User: The target is an XRE family transcriptional regulator from Selenomonadaceae: MSINIHLLRSCMTYNSLTEEDVRKAIGMDKATFSTRMKDGDFTISQIHKMMRYIPLALEDVCSIFFSDDWGEYK

The starting binder is an antibody Fv: VH: QVQLQQWGAGLLKPSETLSLTCGVYGETYTVLPWSWVRQPPGKRLEWIGEIYLFGFTDYHPSLKSRVTISLDMSKNQFSLNLTSVTAADTAVYFCARLVVVPKYSDNPWGQGTLVTVSS VL: DIQMTQSPSFVSASVGDRVTITCRASQGSDAFLAWYQQKPGKAPKLVIYAGKRLESGVPSRFSGSGSGTEFTLTISSLQPEDFATYYCQHDLLSPSFGQGTKLEIK

Modelled complex:
Amino acid sequence: MSINIHLLRSCMTYNSLTEEDVRKAIGMDKATFSTRMKDGDFTISQIHKMMRYIPLALEDVCSIFFSDDWGEYK
Amino acid sequence: QVQLQQWGAGLLKPSETLSLTCGVYGETYTVLPWSWVRQPPGKRLEWIGEIYLFGFTDYHPSLKSRVTISLDMSKNQFSLNLTSVTAADTAVYFCARLVVVPKYSDNPWGQGTLVTVSS
Amino acid sequence: DIQMTQSPSFVSASVGDRVTITCRASQGSDAFLAWYQQKPGKAPKLVIYAGKRLESGVPSRFSGSGSGTEFTLTISSLQPEDFATYYCQHDLLSPSFGQGTKLEIK
């Protein structure tokens, strides 16, 4: 599965966070983070950690991590 | 702005349960977590744990077995329970919202509650 | 677990002095570093967040700088109300506080 990577990166930039900042905040090495950004297979705990630093509303979480293949890619 | 006010009993005997409540005023809900922090006399601040709007909690590993943080959304309150207290738990306890970002720049703290565990 | 170490532990200074307080973290990012002021019997007050951003209502004589694992808080010209204890706080994985720096009047 994929995530809305563009929206996630936009949220990071809006909040003046780099991907490196977020990677460190969730305790993930660089190779693994790169893979998770492509496949979207973050744990629930990791998504909660992201919400702590990127103030994502529940709607943003759904749009980034859970609004996958239904309409955007087909 | 957001204001926090806290209450609860401040004098405990060993083995009792510490119970504190924090009321949130001004701002009803946020995606950011609510935290409990303590400060033993003359020592540094120590984070206890936090609770999110939807009830997810995260606790300091050294306290995890004894701590519970709860949320009452109908009253805009969150609470701290710390079981089996000892003299080492004597501290000033604060509720706070520790996370600060440009969009949510408030950093409210409760007034503090001195909790003393007697011998 | 992020270890936070502040130096100096105490500063004796006069009104009008420039004071610098240093905080070292075992690992870190300036995006997650904050500075708090605490007066006796009071809750801490946020001064700087995200390493260098001034909290609303805090005088411009306060500034933060640093990167990597070493961070500084500077007060350019001390005022009587600035005598307090200052804590750095790093919020990577979980919040962690420094041991504090007490700023006393000379």
């Amino acid at each position: 599965m994929s995530i809305n990577i563009h929206l996630l990166r936009s949220c990071m930039t809006y909040n003046s966070l780099t991907e490196e900042d977020v990677r460190k905040a969730i305790g993930m090495d660089k190779a693994t983070f790169s893979t998770r950004m492509k496949d979207g297979d973050f744990t629930i705990s990791q998504i909660h950690k992201m919400m702590r630093y990127i103030p994502l509303a529940l709607e943003d979480v759904c749009s980034i991590f859970f609004s996958d293949d239904w309409g955007e890619y087909k | 702005q957001v204001q926090l006010q806290q209450w609860g009993a401040g004098l405990l005997k060993p083995s009792e349960t510490l119970s504190l409540t924090c009321g949130v005023y001004g701002e009803t809900y946020t995606v950011l977590p609510w935290s409990w922090v303590r400060q033993p006399p003359g020592k540094r601040l120590e984070w206890i744990g936090e609770i999110y709007l939807f009830g997810f909690t995260d606790y300091h590993p050294s306290l995890k077995s004894r701590v519970t943080i709860s949320l009452d959304m109908s009253k805009n309150q969150f609470s701290l329970n710390l079981t089996s207290v000892t003299a080492a738990d004597t501290a000033v306890y604060f509720c706070a919202r520790l996370v600060v970002v440009p969009k949510y720049s408030d950093n409210p703290w409760g007034q503090g509650t001195l909790v003393t565990v007697s011998s | 677990d992020i270890q936070m170490t502040q130096s100096p532990s105490f500063v004796s200074a006069s009104v009008g002095d420039r004071v610098t307080i240093t905080c070292r973290a075992s690992q870190g990012s300036d995006a997650f570093l904050a500075w708090y002021q605490q007066k006796p019997g009071k809750a801490p007050k946020l001064v700087i967040y995200a390493g260098k951003r001034l909290e609303s209502g805090v005088p411009s004589r306060f500034s933060g700088s640093g990167s990597g694992t070493e961070f500084t808080l500077t007060i350019s010209s001390l005022q009587p109300e600035d005598f307090a204890t200052y804590y750095c706080q790093h919020d990577l994985l979980s919040p962690s506080f420094g041991q504090g720096t007490k700023l006393e009047i000379k």

Where do they meet?

Advisor: The site is largely helical. Target Arg52 sits centrally, forming salt bridges with heavy Glu50 and light Asp91, while target His48, Tyr53 and Pro55 offer packing surfaces. Residues labelled heavy or light are the antibody's, numbered sequentially along each chain. All structures and binding outcomes here are computational estimates, and none has been measured.

User: The first step puts aspartate in place of heavy Val99, which touches target Arg52, and valine in place of light Phe32, which lies against target Leu17, Asp21, Ala25 and Tyr53. How does that look for binding?

Advisor: Poor; predicted binding deteriorates sharply. No reliable pose emerges, and the two effects cannot be separated. The starting design remains the template, the best design so far, on which each step builds.

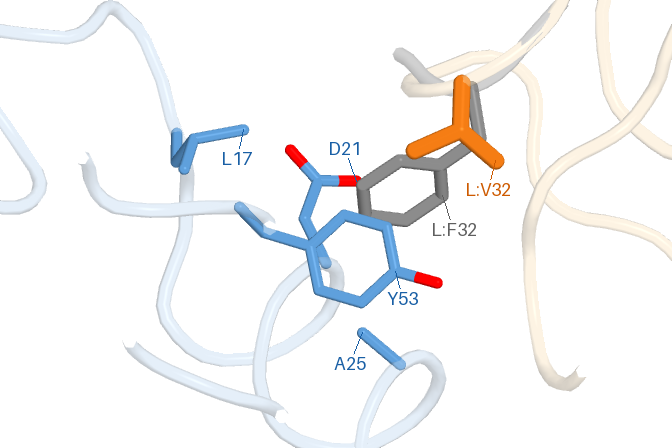
Valine in place of light Phe32 is overlaid on the earlier pose, with the old side chain gray, the new one orange, and target Leu17, Asp21, Ala25 and Tyr53 blue. Here and below, any dashes link polar atoms that lie close in one sampled model; the text goes by what most predictions agree on, which may be fewer bonds.

User: Does alanine in place of that same light Phe32, alone, undermine what the template does well?

Advisor: Yes, it undermines predicted binding. The pose is uncertain, but a methyl group probably cannot cover the patch that the ring spans.

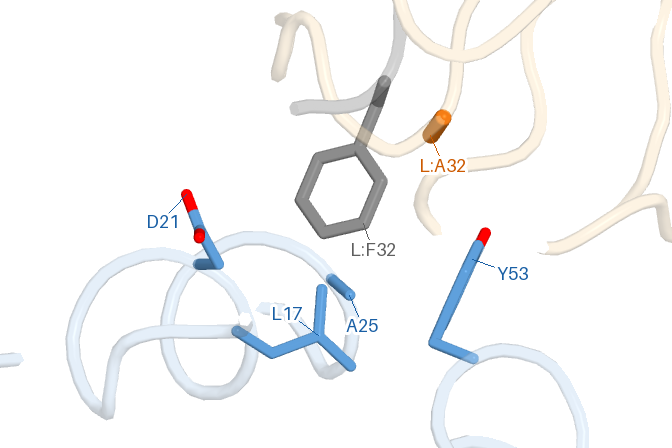
Alanine replaces light Phe32 near target Leu17, Asp21, Ala25 and Tyr53.

User: Light Ser29 hydrogen-bonds to target Asp21, and light Pro95 rests against target Arg52. What do lysine in place of Ser29 and glutamine in place of Pro95 do to affinity?

Advisor: They lower predicted affinity. Losing either contact could matter, but there is no dependable pose to show which.

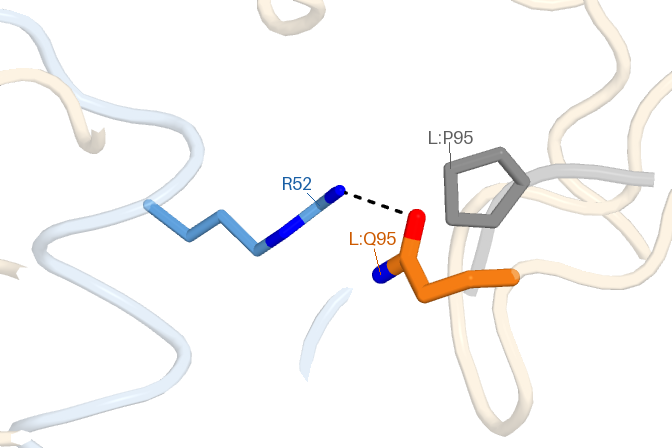
Glutamine replaces light Pro95 near target Arg52.

User: Next is tyrosine in place of heavy Phe56, which touches target His48, with glycine in place of light Ser94, which has no stable contact. Does this variant retain less affinity?

Advisor: No, it is predicted to retain about the same, so the template stays. The tyrosine hydrogen-bonds to target Ser45, and the glycine backbone to target Tyr53. Target Lys49 loses its bonds to heavy Asp58 and light Leu93, possibly offsetting those gains.

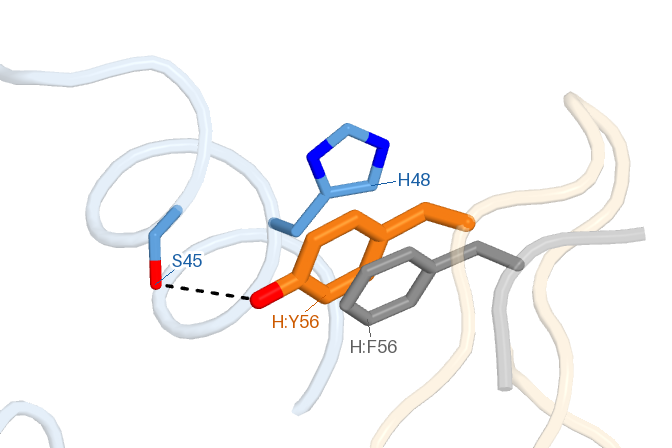
Tyrosine replaces heavy Phe56 beside target Ser45 and His48.

User: Heavy Val31 touches target Pro55, Leu56 and Ala57, while light Asp91 pairs with target Arg52 and hydrogen-bonds to target Tyr53. Does tyrosine in place of Val31, with glutamine in place of Asp91, reduce binding?

Advisor: Yes, it reduces predicted binding. Without a trustworthy pose, the lost negative charge and crowding by the new ring are both only plausible causes.

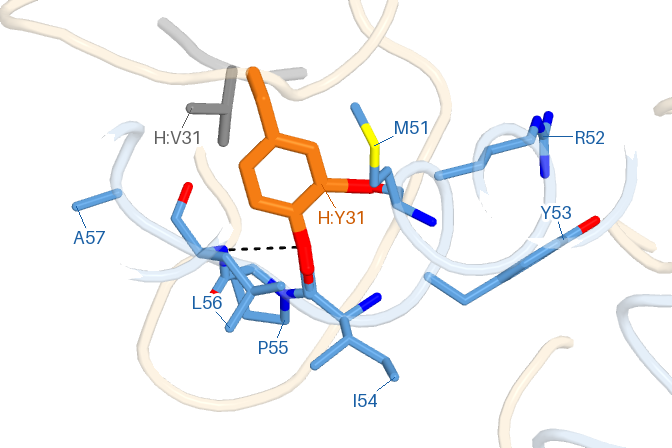
Tyrosine replaces heavy Val31 near target Met51 through Ala57.

User: Briefly: isoleucine in place of light Phe32, the ring against target Leu17, Asp21, Ala25 and Tyr53, and binding?

Advisor: It impairs modelled binding and leaves the pose unresolved. Alanine and isoleucine each fall short alone, suggesting that this patch needs a broad aromatic face as well as hydrophobicity.

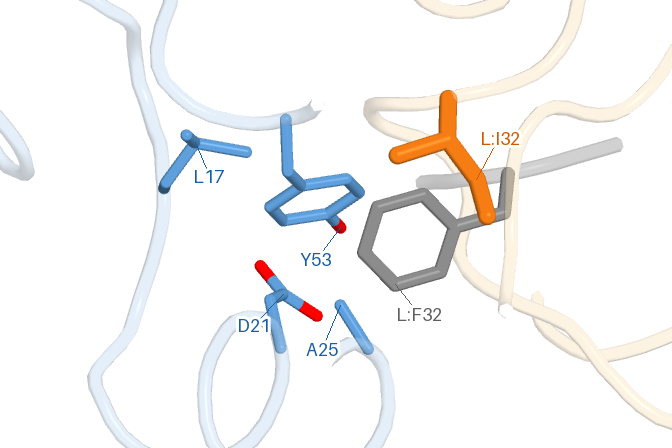
Isoleucine replaces light Phe32 near target Leu17, Asp21, Ala25 and Tyr53.

User: Heavy Tyr52, in CDR-H2, hydrogen-bonds to the backbone of target His48 and leans on target Arg52. How does leucine in its place look?

Advisor: Promising: predicted binding improves greatly, and this becomes the template. Leucine meets target Met51, while heavy Val31 gains a backbone hydrogen bond with target Leu56 and contact with target Val61. The smaller side chain probably lets the antibody settle better, outweighing the loss of the tyrosine's contacts and two bonds to target Lys49.

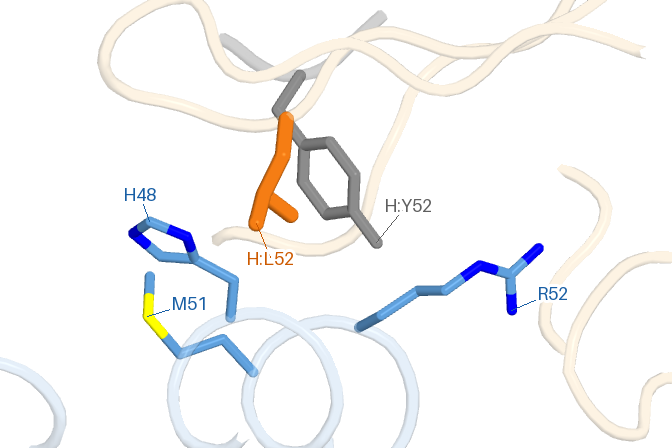
Leucine replaces heavy Tyr52 beside target His48, Met51 and Arg52.

User: Light Leu92 touches target Lys24 and Ala25. Light Leu93 touches target Ile26, and its backbone bonds to target Ala25 and Tyr53. Do isoleucine in place of Leu92 and methionine in place of Leu93 undermine the template?

Advisor: No, predicted binding keeps pace, though neither is adopted. Methionine lies against target Gly27, and the bonds to target Lys49 return. Isoleucine's similar packing and the preserved backbone bonds probably explain the tolerance.

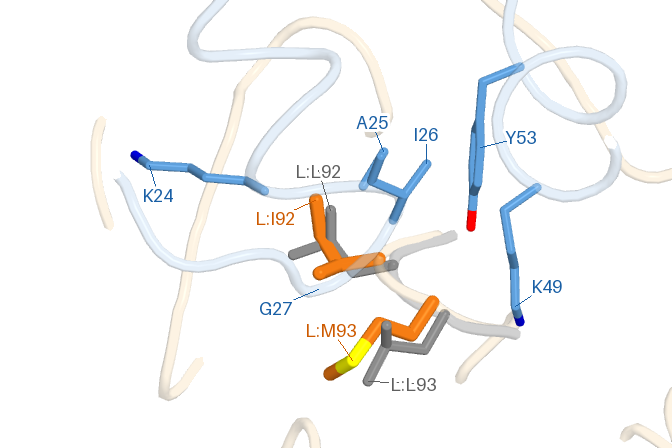
Isoleucine and methionine replace light Leu92 and Leu93 near target Lys24 through Gly27, Lys49 and Tyr53.

User: What does phenylalanine in place of heavy Tyr104, which rests on target Pro55, do to affinity?

Advisor: Nothing meaningful; computed affinity holds steady, and the template stays. The ring still meets the proline, so the hydroxyl appears dispensable.

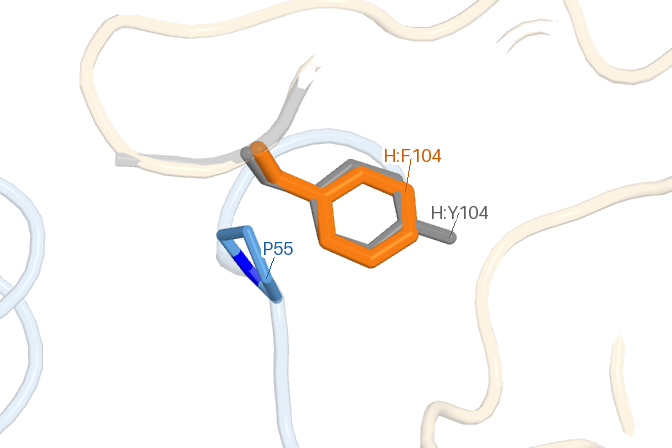
Phenylalanine replaces heavy Tyr104 beside target Pro55.

User: Now take tyrosine in place of heavy Leu52, which touches target Met51, and lysine in place of heavy Pro102, which touches target Ser16 and Leu17. Does this variant retain less affinity?

Advisor: Yes, it is predicted to retain far less. Tyrosine lies against target His48, lysine finds no lasting partner, and heavy Val31 loses its backbone bond to target Leu56. That fits a ring being too bulky at heavy position 52, although losing the proline may also contribute.

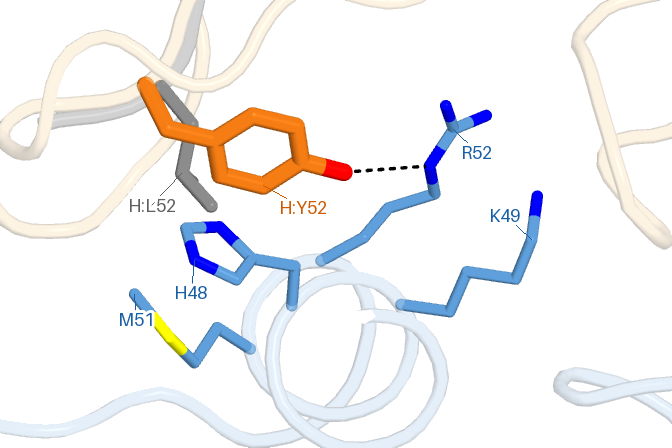
Tyrosine replaces heavy Leu52 near target His48, Lys49, Met51 and Arg52.

User: Heavy Leu52 contacts target Met51, and heavy Phe56 contacts target His48. Does asparagine in place of Leu52, with tyrosine in place of Phe56, reduce binding?

Advisor: No, it increases predicted binding, and both substitutions enter the template. Asparagine hydrogen-bonds to target His48 and tyrosine to target Ser45, while heavy Phe54 gains packing against target His48 and Leu58. Asparagine plausibly adds a polar bond without restoring bulk, but neither substitution is tested alone, so the credit belongs to the pair.

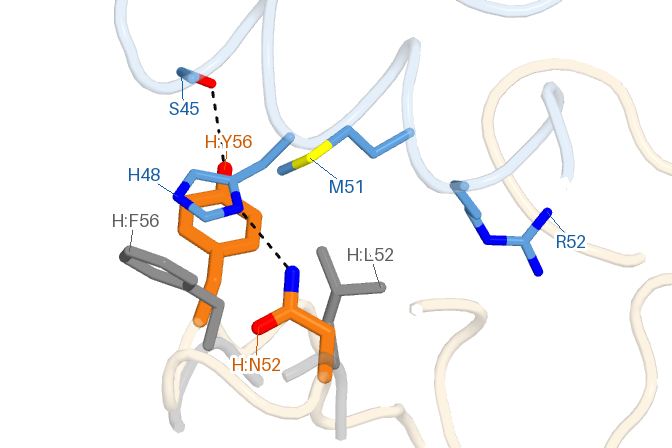
Asparagine and tyrosine replace heavy Leu52 and Phe56 near target Ser45, His48, Met51 and Arg52.

User: Heavy Tyr29 grazes target Leu56 and Ala57, and heavy Val101 sits against target Pro55. Briefly: lysine in place of Tyr29, threonine in place of Val101, and binding?

Advisor: No appreciable predicted effect, so the template stays. Lysine makes no persistent contact, and threonine only brushes target Tyr53 and Pro55. The old contacts may matter little, or the two effects may cancel.

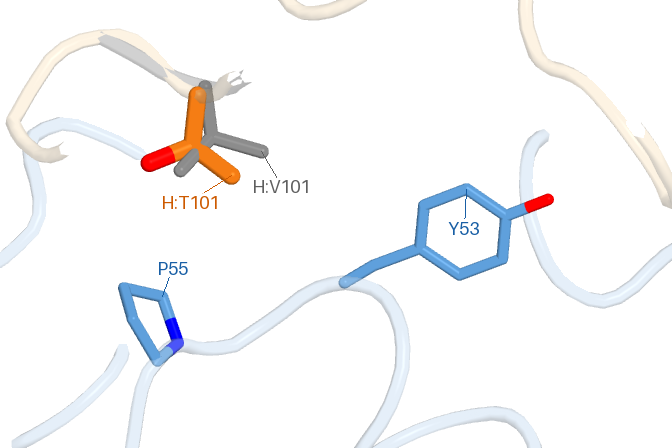
Threonine replaces heavy Val101 near target Tyr53 and Pro55.

User: Heavy Phe54 spans target His48, Met51, Leu58 and Val61, and light Leu93 lies against target Ile26 and Gly27. How do isoleucine in place of Phe54 and serine in place of Leu93 look?

Advisor: Poor; predicted binding deteriorates. Isoleucine reaches only target Met51 and Leu58, serine keeps the backbone bonds but loses the packing, and heavy Tyr56 loses its bond to target Ser45. Reduced nonpolar coverage at either position is a likely cause.

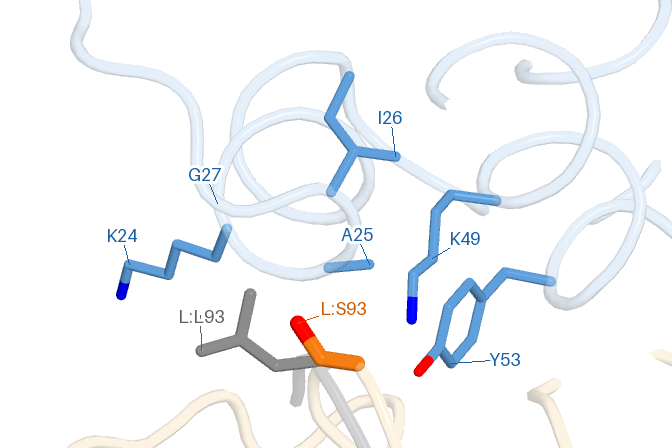
Serine replaces light Leu93 near target Lys24 through Gly27, Lys49 and Tyr53.

User: Consider valine in place of heavy Thr28, which has no consistent contact, and threonine in place of heavy Val101, which touches target Pro55. Do they undermine the template?

Advisor: No, they build on its predicted binding, and both are kept. Threonine still touches the proline and valine makes no stable contact, so the contacts do not explain the gain.

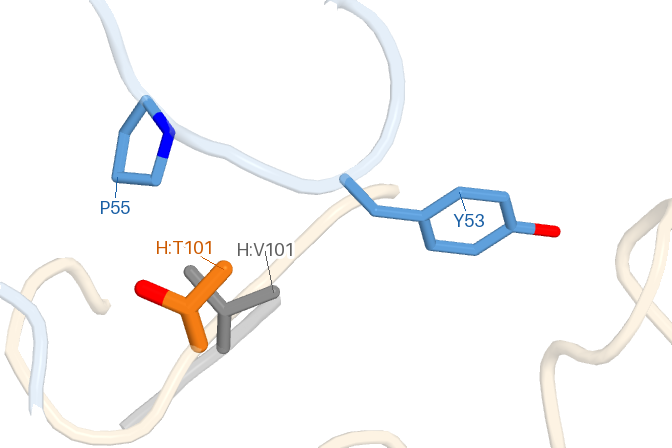
Threonine replaces heavy Val101 beside target Tyr53 and Pro55.

User: What does isoleucine in place of light Leu92, which contacts target Lys24 and Ala25, do to affinity on its own?

Advisor: Nothing meaningful; predicted affinity holds steady, and leucine stays. Isoleucine keeps only the contact with target Lys24, suggesting some freedom of shape here.

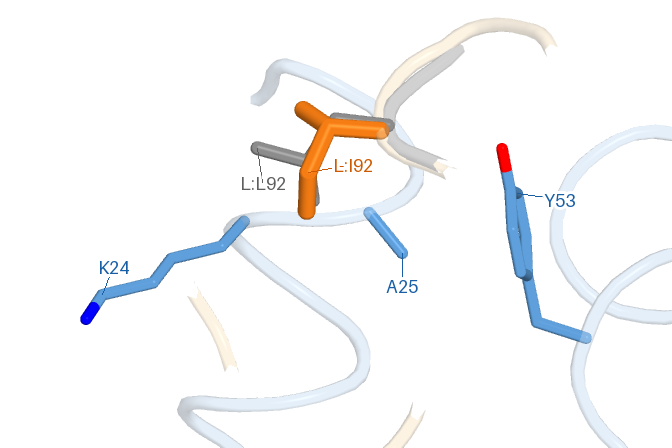
Isoleucine replaces light Leu92 near target Lys24, Ala25 and Tyr53.

User: Which design comes out best overall?

Advisor: The last template, which is predicted to bind far better than the start: VH: QVQLQQWGAGLLKPSETLSLTCGVYGEVYTVLPWSWVRQPPGKRLEWIGEINLFGYTDYHPSLKSRVTISLDMSKNQFSLNLTSVTAADTAVYFCARLVVTPKYSDNPWGQGTLVTVSS VL: DIQMTQSPSFVSASVGDRVTITCRASQGSDAFLAWYQQKPGKAPKLVIYAGKRLESGVPSRFSGSGSGTEFTLTISSLQPEDFATYYCQHDLLSPSFGQGTKLEIK

Its substitutions are all in the heavy chain: valine in place of Thr28, asparagine in place of Tyr52, tyrosine in place of Phe56 and threonine in place of Val101.

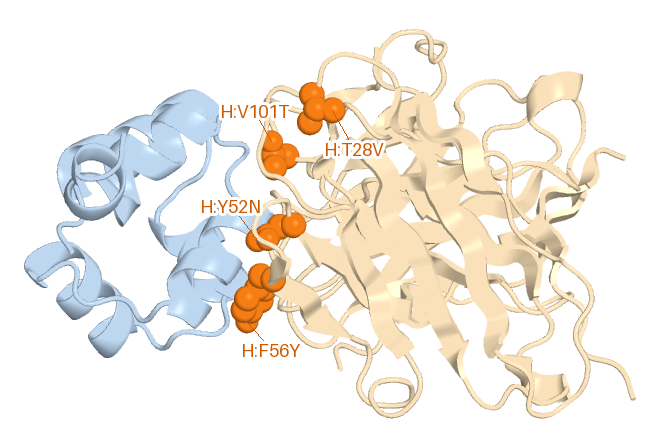
The whole final complex shows the target in pale blue and the binder in pale orange, with side chains that differ from the start as orange spheres.

User: What does this target want from a binder?

Advisor: The predictions favor a compact residue at heavy position 52: leucine or, better, asparagine paired with heavy Tyr56, the two bonding to target His48 and Ser45. They favor an aromatic ring at light position 32 and probably at heavy position 54, each covering a largely nonpolar patch. The best design also keeps acidic heavy Glu50 and light Asp91 around target Arg52, and backbone bonds from heavy Val31 and light Leu93, though no step isolates their value.

Conservative substitutions appear tolerated at heavy position 104 and light positions 92 and 93. The predictions argue against tyrosine at heavy position 52 and smaller side chains at light position 32. Paired substitutions also suggest caution about disturbing heavy Val99, light Asp91 or light Pro95, which help enclose target Arg52.